The target, chitin oligosaccharide deacetylase: MYICQDRLMRKYVNEMDVDDAMALRMIYYYPEWESGKAYTAENDCQVGYKVVRGGKLWKLRQEHTSQDDWAPGSTGTESLWEEICEQHDGTKYDAIPYNGNMALENGKYYTQDGVLYLCNRDTGNPVYHPLSALVGLYVEVVE

The starting antibody Fv: VH: EVQLVQSGAEVKKPGASVKVSCKASGFDIDLSDAHWVRQRPGQGLEWIGWILIDSGFTMFDPKFQGKARITVDASISTAYLELSRLRSDDTAVYYCSRKSLEYWGQGTLVTVSS VL: AVVMTQTPLSLPVTLGQPASISCKSSQSLEDGFGENALNWFQQRPGQSPKRLIYLASKRSSGVPDRFSGSGSGTDFTLKISRVEAEDLGVYYCWQRGSDSSTFGQGTKLEIK

Predicted complex (target, then binder):
């Protein structure tokens, strides 16, 4: 049963009209990126076609035939592939995952290591420290 | 056995335009990019821009934006570089290259003099 | 714009001895997967450039194994284990960038 359902999903997943959030939940059904493959409408890979590389989901921006050095996420491939990332509005129930290298905005909620934080002072520039180290400076622990 | 053969040398006056061609032969079907690189006398290499053959998407170094135009005619396996409003400091050898700069043409000398 | 700085600009060598060329970028070239879009080229006198190395460390087809590339982030090195006469010429690094791609200024390898 599961094998038959998986094969059907994998066969048709790129033909489904799904939003990015749904596509991410279905990530395990999307094909891996292939070097040498023609990512072209003629080869049934139109703009918006989705592939997996490095456990992340990427959608095709420009038709091309891929090469060894053009894997999605490589520097300079931004014109070829766009990463599909979760979008979060920064509310208490939809907090932004913090993994460093981002500016924190006053009034937005962030999560790190299972802990919820509220930013109470804009950082202005990206910060890199664990949020636990920024308590009392830019963030406060929630609950 | 991929070969890139460029058009012959050009002599132009300031303000003119030039169009250099680069024909691929000996094939490899996965050659989907074409680049242009120039080398002024006694100087290093300068990347001009590139084109994706399959989509026609182009990107240029800011220095050449609005001055260079890259096109392709896939039916004859030929890429083109067009330079406009030539100045004397555009005198250089212009190279075409394919497959992330793996294959190179022989170069085309463009001389701009009054 | 990413600036690529090569050192030295001129490298006198003795045939049979090793040579090492450095290339530094003004920004990290490393992606989130540990890959660096950095290539090395050789230009012999009077010839077109030839690609030696791509993705910082991968040797192009037909390139002798005495050539090796290494490095990540901002610091990259091309090494020639034993210089031969045919290796004389100018060596360039090149980075593939998001907005543009740029060459280093070149390193001339010449007999001491």
């Amino acid at each position: 049963m599961y094998i038959c359902q998986d094969r059907l999903m994998r066969k048709y997943v790129n033909e489904m009209d799904v939003d990015d959030a749904m596509a991410l939940r279905m990530i395990y059904y999307y094909p891996e990126w292939e070097s040498g493959k023609a990512y072209t409408a003629e080869n049934d890979c139109q703009v918006g076609y989705k592939v997996v590389r490095g456990g992340k989901l990427w959608k095709l921006r420009q038709e091309h035939t891929s090469q060894d050095d053009w894997a999605p996420g490589s520097t300079g491939t931004e014109s070829l592939w766009e990463e599909i990332c979760e979008q979060h509005d920064g509310t208490k129930y939809d907090a932004i995952p913090y993994n460093g290298n981002m500016a924190l905005e006053n009034g937005k909620y962030y999560t790190q290591d299972g802990v919820l934080y509220l930013c109470n002072r804009d950082t202005g520039n990206p910060v890199y420290h664990p949020l636990s180290a920024l308590v009392g400076l830019y963030v406060e622990v929630v609950e | 056995e991929v070969q890139l053969v460029q058009s012959g040398a050009e002599v132009k006056k300031p303000g003119a335009s030039v169009k250099v061609s680069c024909k691929a032969s000996g094939f490899d079907i996965d050659l989907s990019d074409a680049h242009w690189v120039r080398q002024r006398p006694g100087q290093g290499l300068e990347w001009i821009g590139w084109i994706l053959i399959d989509s026609g998407f182009t990107m240029f170094d800011p220095k050449f934006q609005g001055k260079a135009r890259i096109t392709v005619d896939a039916s004859i396996s030929t890429a083109y570089l067009e330079l406009s409003r030539l100045r004397s400091d555009d005198t250089a050898v212009y190279y075409c290259s394919r497959k992330s700069l793996e294959y190179w043409g022989q170069g085309t000398l463009v001389t701009v003099s009054s | 714009a990413v600036v690529m700085t090569q050192t030295p600009l001129s490298l006198p060598v003795t045939l049979g001895q090793p040579a090492s060329i450095s290339c530094k970028s003004s920004q990290s070239l490393e992606d989130g997967f540990g890959e660096n879009a950095l290539n090395w080229f050789q230009q012999r006198p009077g010839q077109s450039p030839k690609r030696l190395i791509y993705l910082a460390s991968k040797r192009s087809s037909g390139v002798p194994d005495r050539f090796s590339g290494s490095g990540s982030g901002t610091d990259f090195t091309l090494k020639i284990s034993r210089v031969e006469a045919e290796d004389l010429g100018v060596y360039y690094c090149w980075q593939r960038g998001s907005d543009s791609s740029t060459f280093g200024q070149g390193t001339k390898l010449e007999i001491k």

The site is mostly loop, from target Q62 to L80. The heavy chain gathers around target W70, the light chain reaches R53 and G73 through E78, and both meet D69. Binder residues are marked heavy or light and numbered sequentially along each chain. All structures and binding effects here come from computation, not measurement.

Q: Consider light L29R with light L55M. Does the pair raise, lower, or preserve predicted binding?

A: It raises it, and this mutant becomes the parent. Light L29 only grazes target T75, whereas R29 makes a backbone hydrogen bond to it, and light E30 and A37 also engage T75. Light M55 rests against target D69 as the leucine does. Light D31 takes over the salt bridge to target R53 from light E35. A firmer hold on T75 may explain the gain.

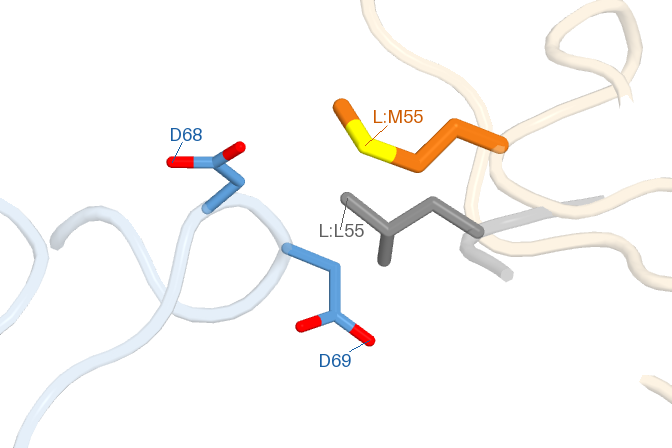
Light L55M beside target D68 and D69, with the old side chain gray, the new one orange and target residues blue. Here and below, any dashes link polar atoms that lie close in one sampled model; the discussion ignores those that don't recur across predictions.

Q: Would heavy L52I with light R29H disrupt binding?

A: Yes, predicted binding falls, and the parent stays. Branching closer to the backbone, heavy I52 keeps target W70 and L80 but trades Q62 for H64. Light H29 retains the backbone bond to target T75, while light E30 and A37 let go of it. Either shift could be responsible.

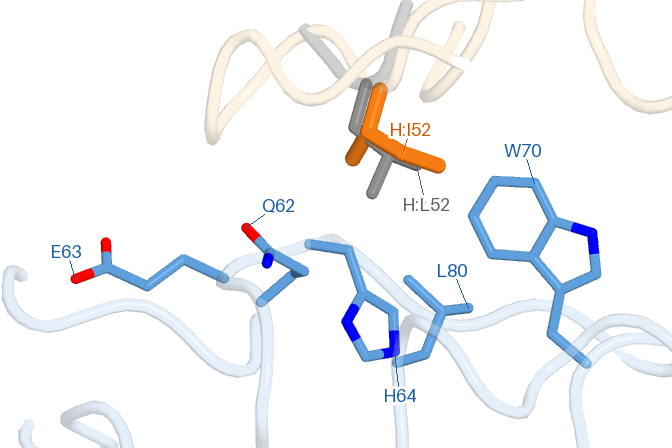
Heavy L52I among target Q62, H64, W70 and L80.

Q: Is the mutant with heavy S32Y and light Y54H predicted to strengthen or weaken binding?

A: To strengthen it, so both replacements carry forward. Heavy Y32 gives up serine's hydrogen bond to the target T65 backbone and lies against T65 and W70, plausibly covering more surface with its ring. Light 54, in the framework, has no persistent contact before or after, though an indirect contribution remains possible.

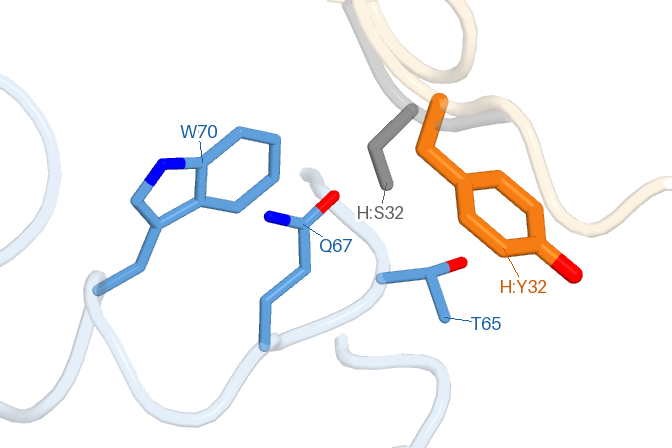
Heavy S32Y with target T65, Q67 and W70.

Q: Does the mutant with heavy M59Y and heavy S100N lose affinity?

A: Yes, predicted affinity drops sharply, and neither is kept. Heavy 59 loses its faint touch on target S79. Heavy N100 keeps serine's hydrogen bonds to target Q67 and D69 and adds W70, but light R96 loses its salt bridge to D69 and its bond to the T75 backbone. The larger amide may unsettle a network shared by both chains.

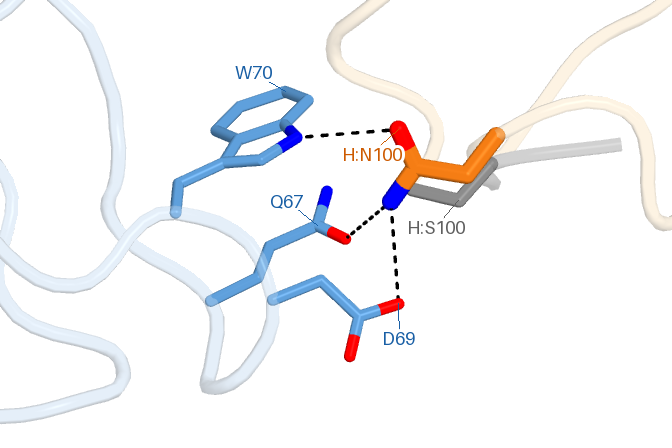
Heavy S100N with target Q67, D69 and W70.

Q: In your opinion, do heavy Y32S and light R29L push affinity up or down?

A: Far down, by prediction, so the parent stands. Both restore starting residues. Heavy S32 regains its bond to the target T65 backbone, and light L29 keeps the backbone bond to target T75, although light A37 loses T75. New hydrogen bonds elsewhere apparently do not compensate.

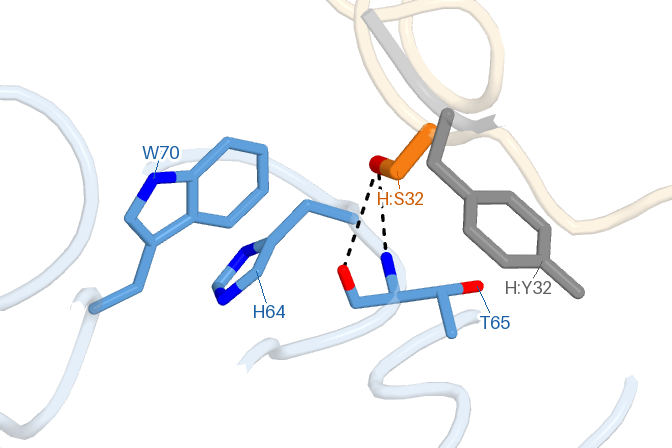
Heavy Y32S near target H64, T65 and W70.

Q: Consider heavy Y32F with heavy S100K. Is binding raised, lowered, or preserved?

A: Predicted binding is greatly lowered, and both are dropped. The complex cannot be placed reliably, so new contacts are unknown. Phenylalanine removes only a hydroxyl, while lysine puts a long chain where a small serine bonds to target Q67 and D69. Crowding there is a reasonable guess.

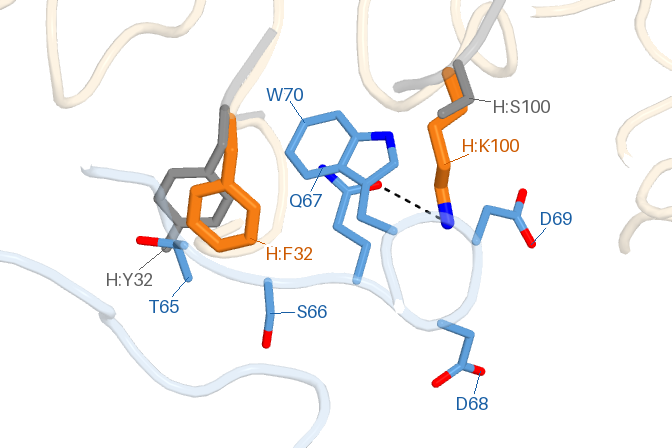
Heavy S100K and Y32F beside target T65 through W70.

Q: Would light R29L with light S98E disrupt binding?

A: Yes, modelled binding weakens, and the parent remains. Light E98 touches target E78 as the serine does, but brings two negative charges together, which probably costs something. Light L29 keeps its backbone bond to target T75, while light A37 again loses that contact.

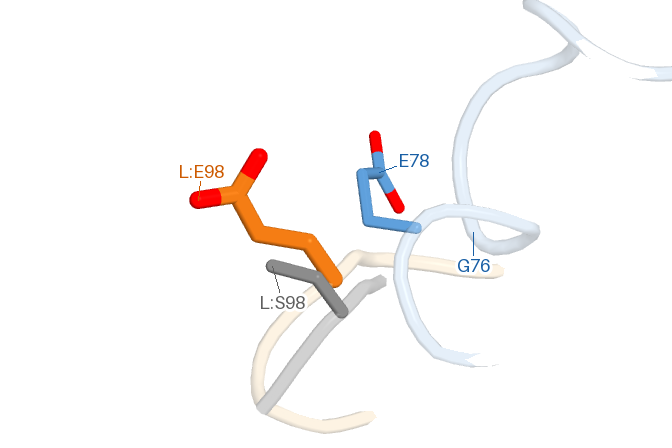
Light S98E near target G76 and E78.

Q: Are light R29N and light F33Q predicted to strengthen or weaken binding?

A: To weaken it greatly, and neither carries forward. Light N29 only brushes target T75, and light A37 loses it, though light S28 picks up a backbone bond there. Light Q33 still meets target R53 and G54, but a flexible amide may cover them less well than an aromatic ring.

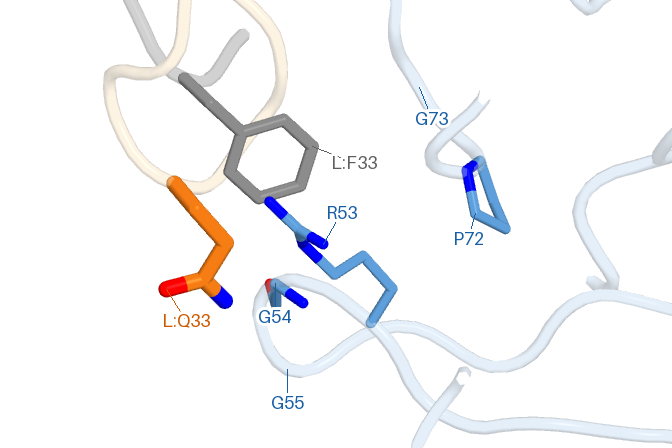
Light F33Q with target R53, G54, P72 and G73.

Q: Does the mutant with heavy Y32G and light S98E lose affinity?

A: Yes, the computed loss is large, and the parent stays. Heavy G32 scarcely reaches target Q67 and W70, where tyrosine covers T65 and W70. Light E98 again faces the like charge of target E78. Since S98E fares less badly alongside light R29L, removing the ring appears costly.

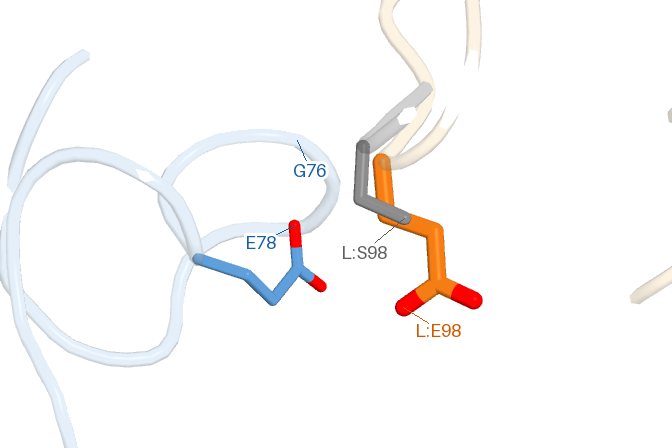
Light S98E beside target G76 and E78.

Q: Which way would you say light D31N and light R96T push affinity?

A: Down, in the prediction, so both are set aside. Light R96 makes a salt bridge to target D69 and bonds to the D69 and T75 backbones, whereas the short threonine merely skims T75 and G76. Light N31 keeps target S74 and adds a bond to the G73 backbone, seemingly too little in exchange.

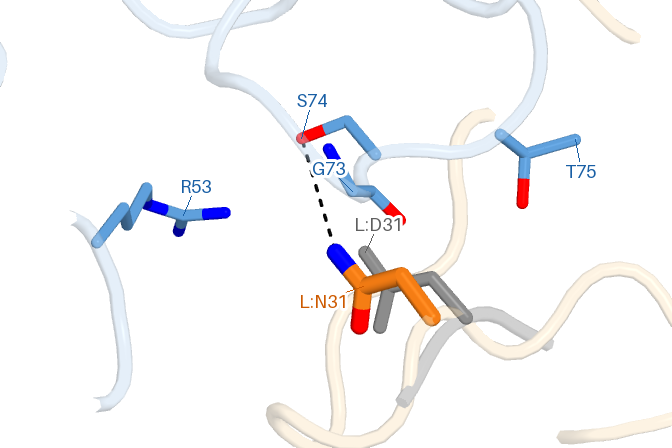
Light D31N with target R53, G73, S74 and T75.

Q: Consider heavy F57I with light D31H. Do they raise, lower, or preserve binding?

A: They lower predicted binding steeply and are not kept. In the parent, heavy F57 lies against target Q62 and S79, and light D31 against S74. The mutant has no dependable bound arrangement, so contacts cannot tell us which change matters.

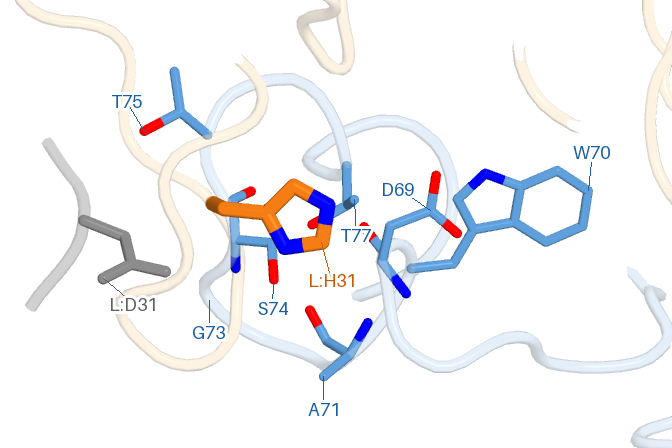
Light D31H laid onto the parent's pose, near target D69, G73, S74 and T75.

Q: Would heavy K99P with light R29L disrupt binding?

A: Yes, severely by prediction, and the parent holds. No trustworthy complex emerges. Heavy K99 hardly contacts target Q67, but proline restricts the backbone and might misplace neighbouring heavy S100. The light-chain arginine beside target T75 is also gone, so the cause stays open.

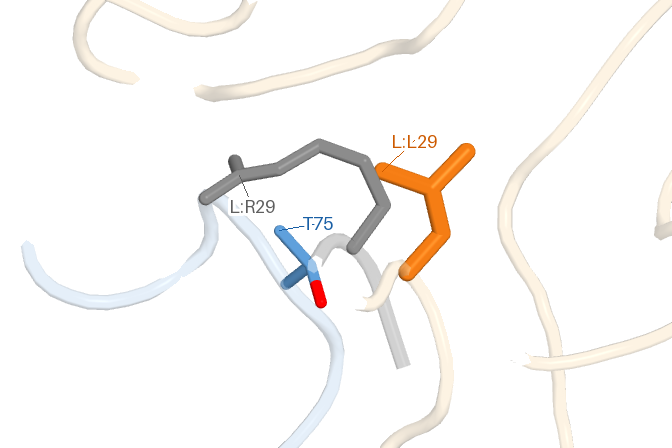
Light R29L beside target T75.

Q: Is the mutant with heavy D54T and light R29H expected to bind more strongly or more weakly?

A: Far more weakly, and it is discarded. Its placement is uncertain, but the parent shows what is at stake: heavy D54 sits against target T40 and H64 and hydrogen bonds to both backbone and side chain of T65. Threonine probably cannot reproduce that carboxylate's bonds, though light H29 may contribute too.

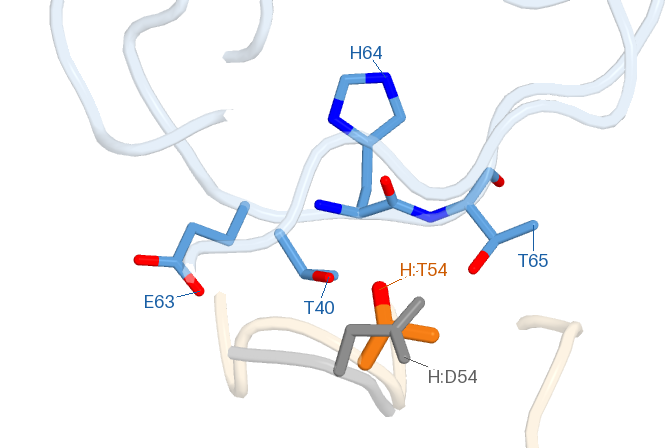
Heavy D54T laid onto the parent's pose, with target T40, E63, H64 and T65.

Q: Does the mutant with heavy Y32S and heavy S55Y lose affinity?

A: Yes, a great deal of predicted affinity, and the parent stays. The bound geometry is unresolved. Heavy S55 tucks against target E63 and bonds to its backbone, a close approach that may leave no room for tyrosine. The ring at heavy 32 is lost as well.

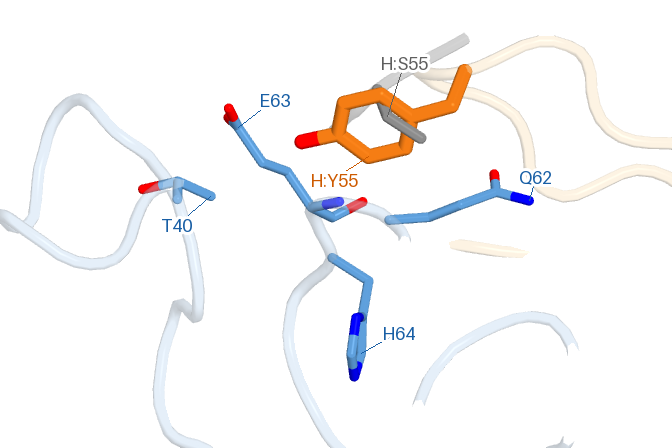
Heavy S55Y with target T40, Q62, E63 and H64.

Q: What is your view of heavy S100K with light G97Y: affinity up or down?

A: Far down, as computed, and neither is retained. There is no reliable structure to inspect. Both put bulk in place of small residues, heavy S100 at target Q67 and D69, and light G97 near G76. Both mutants carrying this lysine fare badly, suggesting that the nearby negative D69 is not enough to accommodate it.

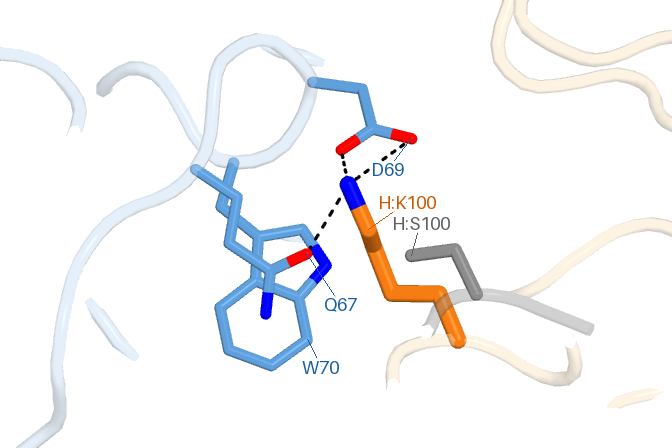
Heavy S100K near target Q67, D69 and W70.

Q: Consider heavy L31G with heavy D33E. Does the pair raise, lower, or preserve binding?

A: It raises predicted binding, giving a new parent. Heavy L31 has no lasting contact, but G31 makes a backbone hydrogen bond to target T65, perhaps through glycine's flexibility. Heavy E33, a carbon longer than aspartate, stays against target W70 and bonds to Q67. Target D69 gains a hydrogen bond from light H54 while losing one from heavy S100 and its salt bridge with light R96. Neither replacement can be credited alone.

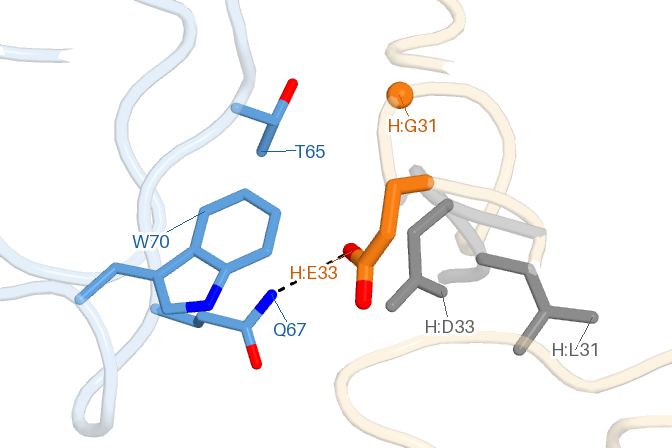
Heavy D33E and L31G with target T65, Q67 and W70.

Q: Would heavy E33W with heavy K99H disrupt binding?

A: Yes, predicted binding falls greatly, and the parent stands. No convincing pose is found. In the parent, heavy E33 bonds to target Q67 and heavy K99 leans against it. Two rigid rings may fit poorly there, and tryptophan lacks the carboxylate that accepts the bond.

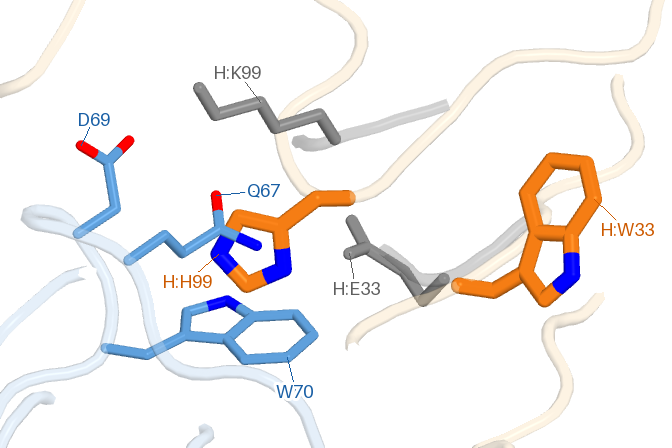
Heavy K99H and E33W laid onto the parent's pose, with target Q67, D69 and W70.

The best design, predicted to be far better than the start, carries heavy L31G, S32Y and D33E with light L29R, Y54H and L55M: VH: EVQLVQSGAEVKKPGASVKVSCKASGFDIDGYEAHWVRQRPGQGLEWIGWILIDSGFTMFDPKFQGKARITVDASISTAYLELSRLRSDDTAVYYCSRKSLEYWGQGTLVTVSS VL: AVVMTQTPLSLPVTLGQPASISCKSSQSREDGFGENALNWFQQRPGQSPKRLIHMASKRSSGVPDRFSGSGSGTDFTLKISRVEAEDLGVYYCWQRGSDSSTFGQGTKLEIK

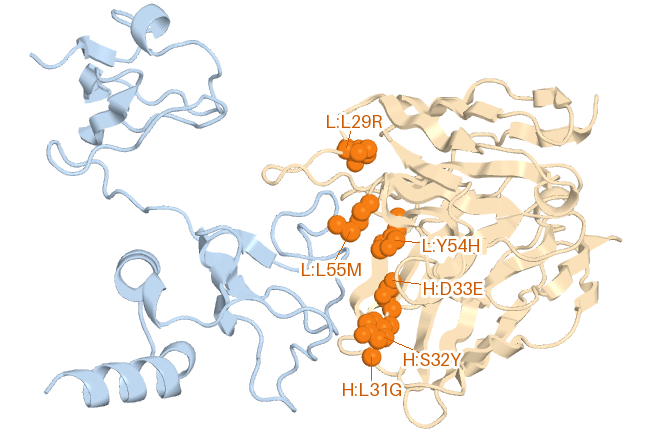
The whole final complex, target pale blue and binder pale orange, with side chains that differ from the start as orange spheres.

What, then, does this target want? In this confidently modelled interface, the predictions favor hydrophobic heavy W50 and L52 against target W70, with heavy F57 over Q62 and S79. Along target E63 to Q67 they favor glycine at heavy 31, tyrosine at heavy 32, and well-fitted hydrogen bond partners: the carboxylates of heavy E33 and D54 and the small hydroxyls of heavy S55 and S100.

On the light chain they favor R96 reaching the target D69 and T75 backbones, R29 and A37 at target T75, aromatic F33 over target R53, and H54 and M55 beside target D69.

Because replacements come in pairs, these preferences are inferences. The predictions argue against enlarging heavy 55, heavy 100 or light 97, against proline at heavy 99, against shrinking heavy 32 or light 96, and against an acid at light 98 facing target E78.